The target was an RCK N-terminal domain-containing protein from bacteria.

Target sequence: MLETLIKVVQIFKKEKIEYCLIGGLAMLLHNGRANTVDMDFYILVNDLKKISDLFLKLGYETRSAGDYQIKTKIDNVPIDLLYADHYVGADVVHRAVEKKLGNIFIRIATPEDLIVLKSIADRSIDKRDIEELRELFGKKLDEDYIEKKLRYVKKLLS

Starting minibinder sequence: MEEEEYYNMTSEELTNEARKELIEYKEKKGGKLTPKEVYKVYKKYRIFIVKQGISAFKKLVKEVN

Predicted starting complex, target first:
């Protein structure tokens, strides 16, 4: 798991791909709990096909999962690469925090942005994860930001 | 389980199911769908927005109208 994460991040760094880790592994790296060990990244790119071709050229099992998602596998670890659009995804990527892991830094979505994304998904597991993030970070969470971002998303969808 | 099955769908599968349901809604309404109406129809597909982004949602609204 950690070795795979480092490999992916090193690819993004070498190719100058803006990214951040989201989902369950991002939860885990914020000292939360994860029920699944999915590796999910937002990537800020203009052309997903170029990214798919890059991973194929590097020898990794890779496929398009539609216009906005690539599925790849590295060291038997399934990885989702998700297009970060300029409405929400780009902001999540740009706001990401760095966490030192061994000798490299990994960009991880903020707890606030994880709460926003999980609030949109709103599954039973997402509600539990939001509660955990609120317990872990407490008063450190920027609740005003979360509220404003969710209002913005709701407005864009209405 | 329904929630787990839905969450495990690919972006392409989610897009196809969302489009199918929206076309049915549009036919019943007899006119163009607003973004709010589109969101109401596929509220159960809200993982679509997380996986596909707002750009994909707006594109889908355009495509079905």

However plausible they seem, the structures and outcomes here were all computed, not measured.

## Trial 1: position 53

We begin with G to A at position 53, in a binder loop that just grazed target D85. The predicted binding verdict: far worse than the template, our running best, which for now was the starting design. No reliable pose emerged, suggesting that this turn needed glycine's small size or backbone freedom.

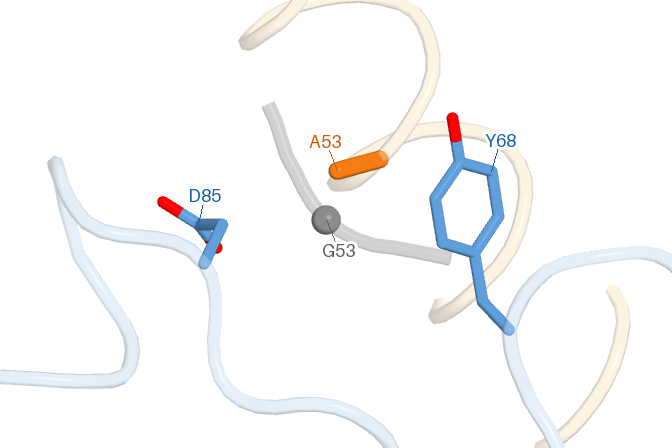
G to A at position 53, with the old residue gray, the new one orange, and target Y68 and D85 blue. Dashes in these pictures mark polar contacts in a single prediction; the text goes by what most predictions agree on, which may be fewer bonds.

## Trial 2: position 47

Next came I to F at position 47, in binder helix 4, where isoleucine brushed target A121. The model said the interface held about steady, and the template stayed. The ring rested against target A121 and R123, but that extra contact brought no clear benefit.

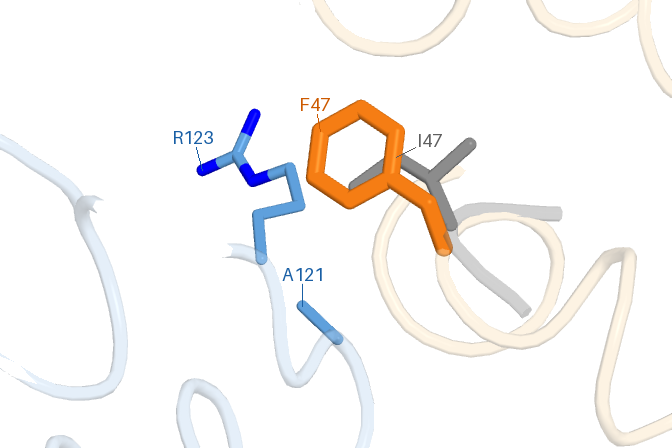
I to F at position 47, with target A121 and R123.

## Trial 3: position 46

R to V at position 46 replaced a helix 4 arginine that lay against target A121 and D122, hydrogen-bonded to their backbones and formed a salt bridge with D122. The prediction placed it far below the template. No dependable pose was found, perhaps because short, branched valine lacked arginine's reach and suited a helix less well.

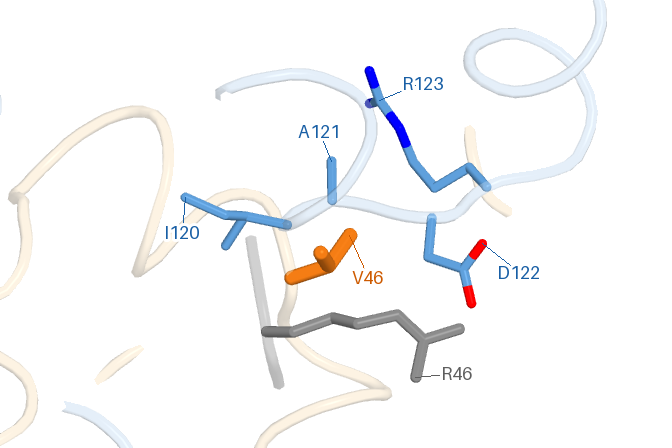
R to V at position 46, with target I120, A121, D122 and R123.

## Trial 4: position 36

K to M at position 36 changed a helix 3 lysine that had no lasting target contact. The computed verdict: improved, and this became the template. Methionine settled against target K154 and L157, with a backbone hydrogen bond to the latter, and binder P35 also met that leucine. This largely nonpolar packing apparently outweighed the loss of binder R46's hydrogen bonds.

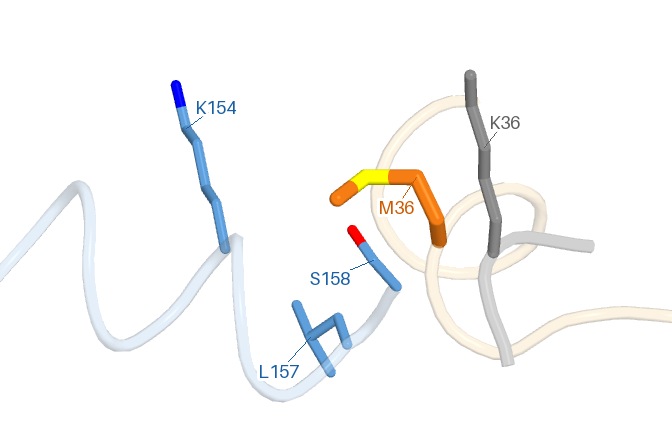
K to M at position 36, with target K154, L157 and S158.

## Trial 5: position 11

S to E at position 11 altered a helix 2 serine that touched target Q69 and hydrogen-bonded through its backbone to target A65 and Q69. The model said the interface weakened, so the edit was dropped. Glutamate bonded to target Q69 and paired with target K71, but sat near the target's negative D80. The binder shifted and its Y7 and T10 lost contacts, so repulsion or displacement may have outweighed the salt bridge.

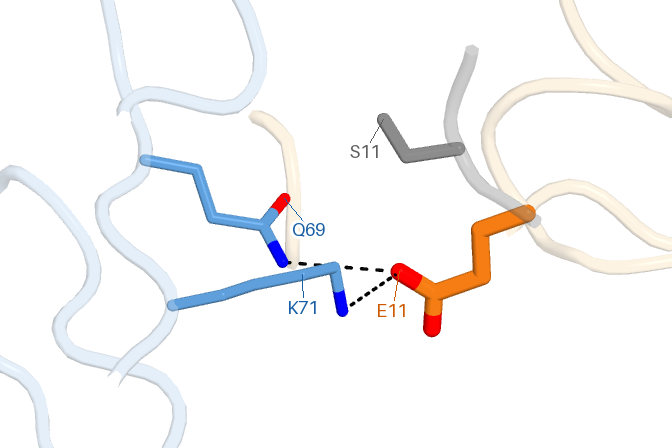
S to E at position 11, with target Q69 and K71 and the old binder overlaid on the new pose.

## Trial 6: position 57

In binder helix 5, F to I at position 57 removed a ring that leaned on target L157. The calculation put it below the template. Isoleucine still reached that leucine, but the pose moved and binder Y7 and T10 lost contacts. The ring's shape may have helped seat the binder.

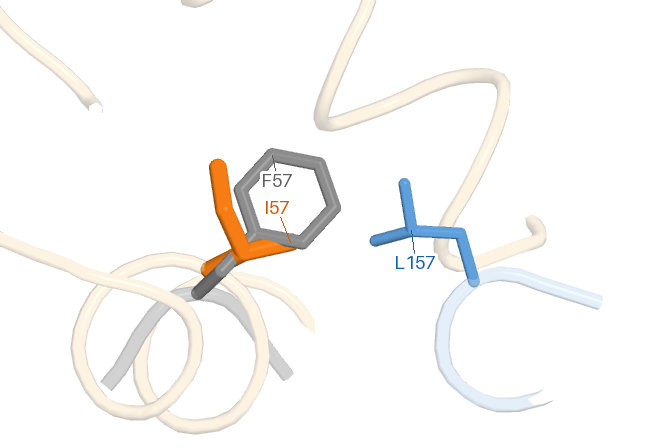
F to I at position 57, with target L157.

## Trial 7: position 3

E to L at position 3 replaced a helix 1 glutamate lying against target R123. The modelled binding verdict: much worse. Leucine made no consistent target contact. An acidic side chain plausibly suited the positive arginine better, although one lost contact hardly explained so large a drop.

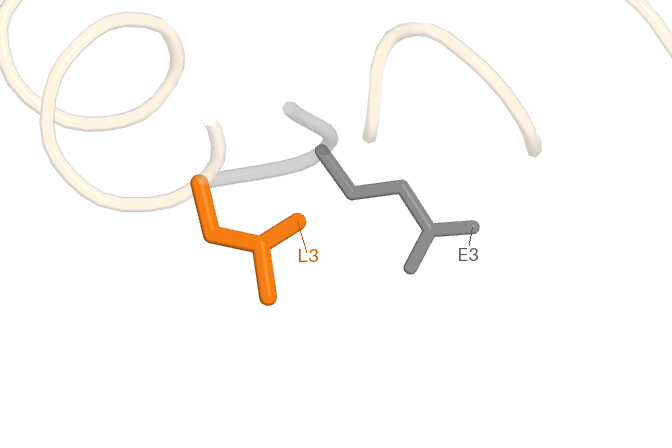
E to L at position 3, with the old binder overlaid on the new pose and no target residue near enough to draw.

## Trial 8: position 50

V to A at position 50 trimmed a helix 4 valine that nestled against target L117 and I120, its backbone hydrogen-bonded to target Y42. The model reported a weaker interface. Alanine kept the bond and touched target I120 and A121, but no longer L117, probably leaving this hydrophobic patch underfilled.

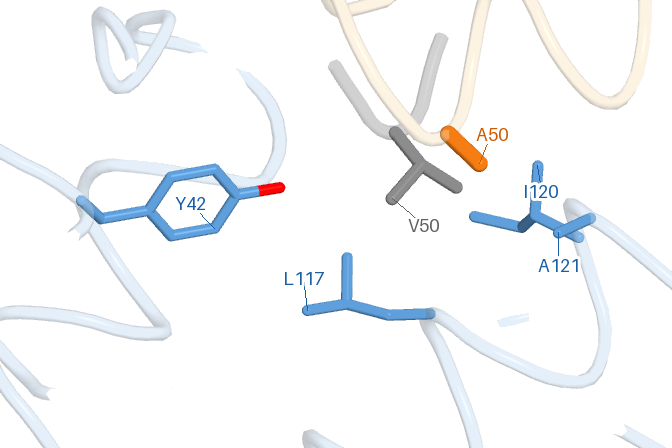
V to A at position 50, with target Y42, L117, I120 and A121.

## Trial 9: position 4

Back in helix 1, E to P at position 4 changed a residue that only skimmed target R123 and I125. The prediction placed it roughly level with the template, which was retained. Proline had no stable target contact. It often disrupts helices, but was probably tolerated this near the start of one.

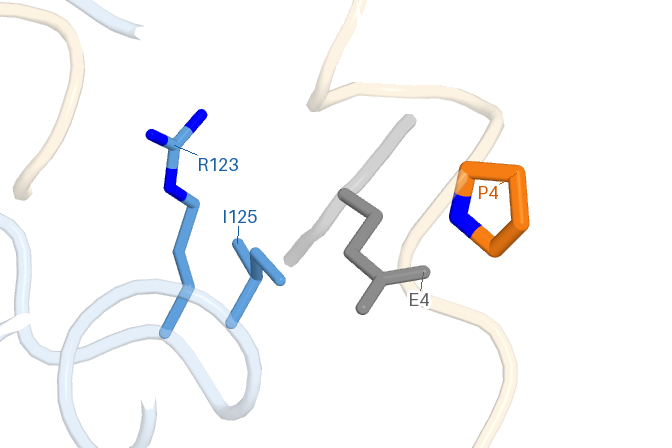
E to P at position 4, with target R123 and I125.

## Trial 10: position 57

F to M at position 57 again replaced the ring beside target L157. The computed binding verdict: worsened. Methionine preserved that contact, just as isoleucine had. Being hydrophobic was seemingly not enough here, and phenylalanine's broad, rigid shape may have mattered.

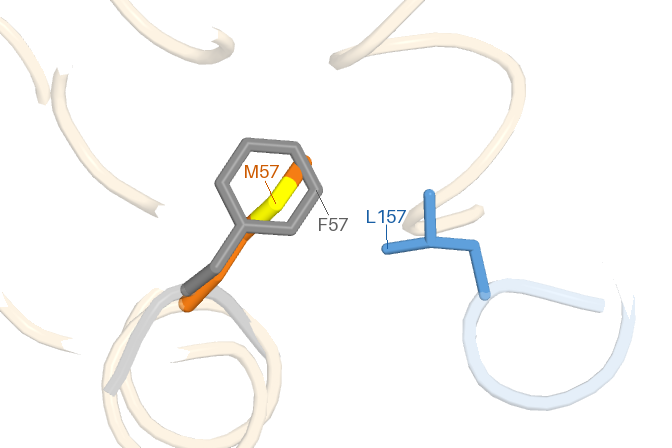
F to M at position 57, with target L157.

## Trial 11: position 52

Q to F at position 52 swapped a helix 4 glutamine that rested on target Y68. The model said the interface strengthened, and the edit joined the template. Phenylalanine spanned target Y68, Q69 and L82, likely matching that partly aromatic, nonpolar surface better than an amide could. The gain came even though binder R46 lost its salt bridge.

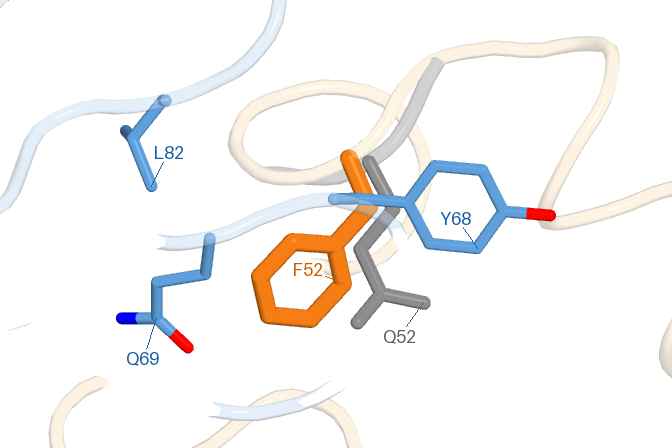
Q to F at position 52, with target Y68, Q69 and L82.

## Trial 12: position 11

S to E at position 11 came up again, with serine now hydrogen-bonded to target A65 and Q69. The calculation placed it above the template, and it was carried forward. Glutamate lay along target G66, D67 and Y68 and hydrogen-bonded to the target backbone at D67, Y68 and Q69, apparently offsetting D67's like charge. Only binder F52 distinguished this design from the earlier attempt, so one edit had changed the value of another.

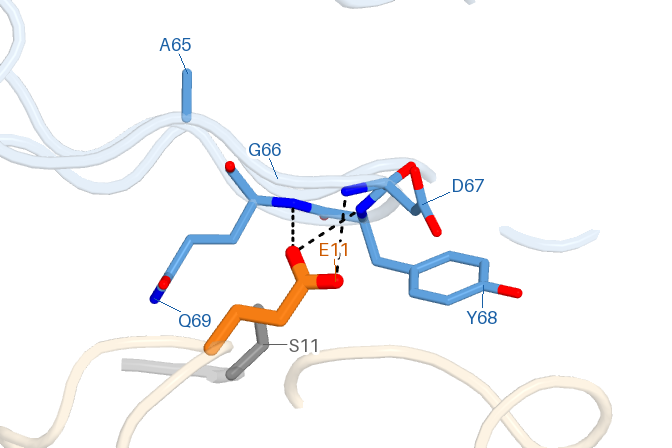
S to E at position 11, with target A65, G66, D67, Y68 and Q69.

## Trial 13: position 59

K to I at position 59 replaced a helix 5 lysine with no regular partner on the target. The predicted verdict: about steady, so the template stood. Isoleucine merely brushed target Y68, presumably burying too little surface to matter.

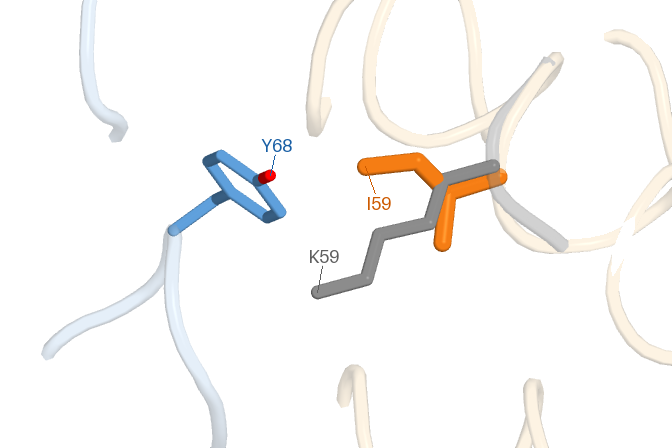
K to I at position 59, with target Y68.

## Trial 14: position 53

G to I at position 53 returned to the loop glycine that lightly touched target D85. The model said the interface weakened sharply. As with alanine, the binder could not be placed with confidence, again suggesting a turn with little tolerance for a side chain.

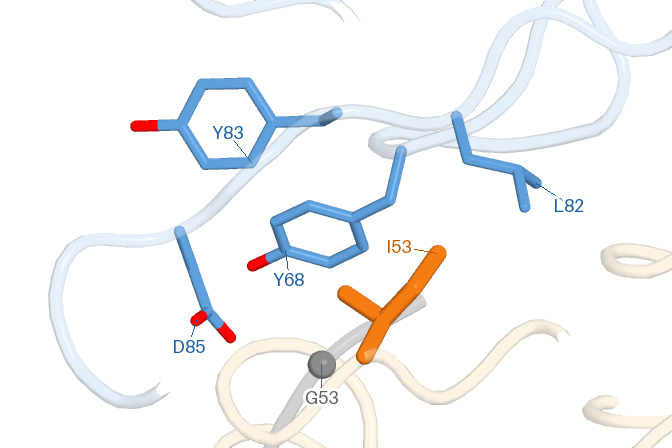
G to I at position 53, with target Y68, L82, Y83 and D85.

## Trial 15: position 2

E to T at position 2 changed a residue in the binder's opening loop that made no sustained target contact. The prediction ranked it above the template, which it replaced. Threonine found no partner either. Binder R46 gained contact with target I120 while binder Y7 and Y39 lost hydrogen bonds, so the contacts offered no clear explanation.

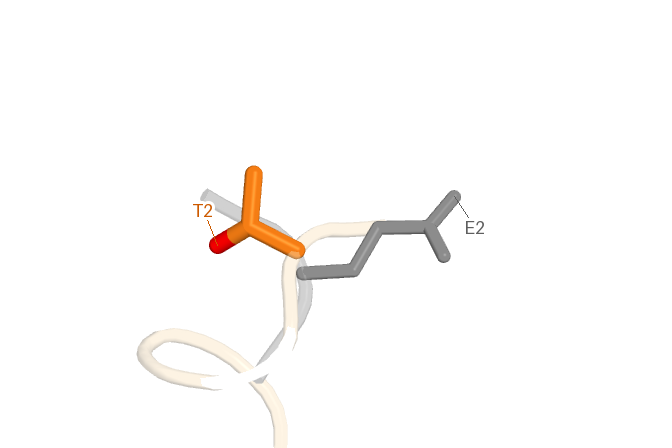
E to T at position 2, with no target residue near enough to draw.

## Trial 16: position 7

Y to E at position 7 removed a helix 1 ring that lay against target R123. The modelled binding verdict: worsened. Glutamate formed a salt bridge with that arginine but also approached target D40. Repulsion and the lost ring packing probably cost more than the new pairing supplied.

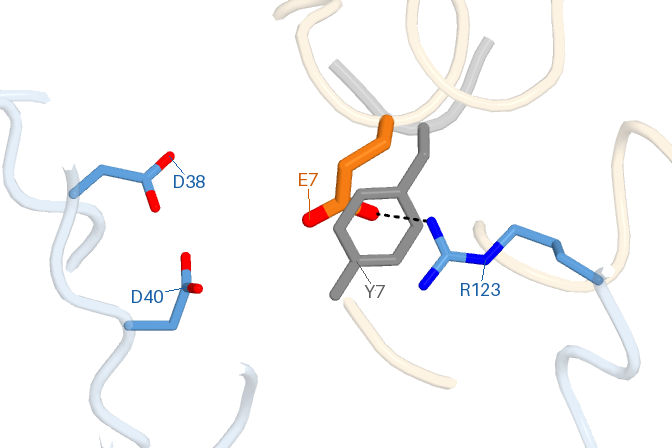
Y to E at position 7, with target D38, D40 and R123.

## Trial 17: position 52

F to N at position 52 replaced the ring covering target Y68, Q69 and L82. The model indicated a far weaker interface. It gave no trustworthy pose, and short, polar asparagine was likely unable to cover that surface.

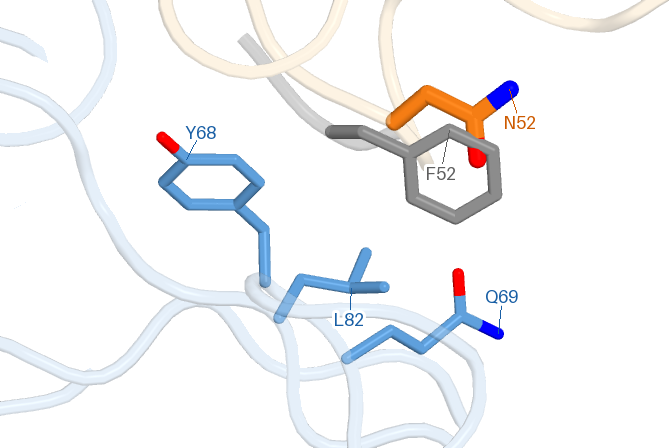
F to N at position 52, with target Y68, Q69 and L82.

## Trial 18: position 52

F to L at position 52 exchanged the same ring, on the same target patch, for an aliphatic side chain. The calculation put it below the template. Leucine held on to target Y68 and Q69 but missed L82, suggesting that reach mattered alongside nonpolar character.

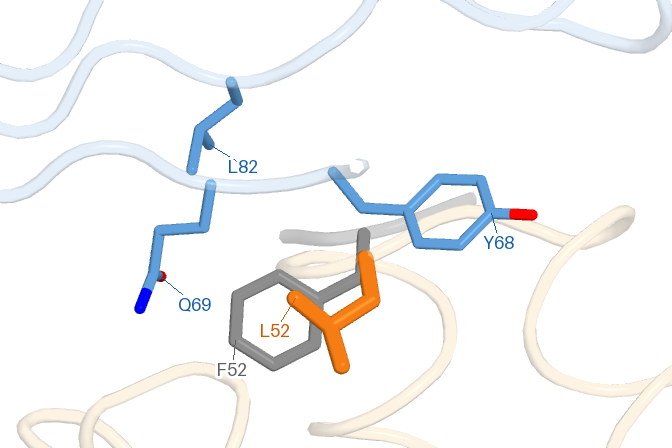
F to L at position 52, with target Y68, Q69 and L82.

## Trial 19: position 50

V to E at position 50 changed the valine that sat against target L117, I120 and A121 and bonded through its backbone to target Y42. The predicted binding verdict: far worse. No convincing pose remained, probably because burying a charge in this hydrophobic patch was too costly.

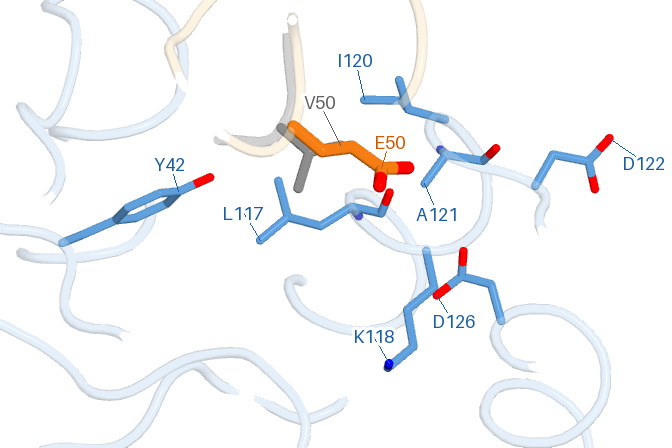
V to E at position 50, overlaid on the earlier pose, with target residues including Y42, L117, I120 and A121.

## What the predictions favored

The best design came from trial 15: MTEEEYYNMTEEELTNEARKELIEYKEKKGGKLTPMEVYKVYKKYRIFIVKFGISAFKKLVKEVN

It carried E to T at position 2, S to E at position 11, K to M at position 36 and Q to F at position 52. It ranked far above the start, with a confidently predicted interface.

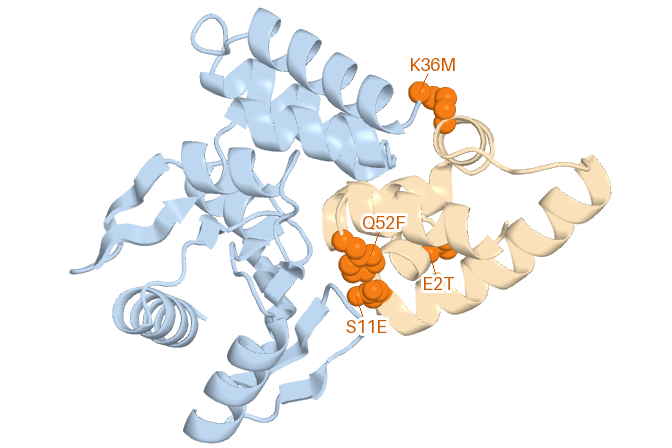
The final complex, with the target pale blue, the binder pale orange and side chains that differed from the start as orange spheres.

So what did this target want? The predictions favored well-fitted nonpolar side chains on the binder: valine at 50 for target L117, I120 and A121, phenylalanine at 52 for target Y68, Q69 and L82, and methionine at 36 and phenylalanine at 57 for target L157. Binder I49 and I54 added packing but were never varied.

Around that core, they favored binder E3 and Y7 beside target R123, arginine at 46 even after its polar contacts had gone, and glycine at 53. Glutamate at 11, bonding to the target backbone, helped only once binder F52 was present, and threonine at 2 helped for no visible reason.

The predictions argued against adding a side chain at binder position 53, shrinking 50 or 52 or making them polar, giving up the ring at 57, and gaining a salt bridge by placing an acid beside target D40 or D80.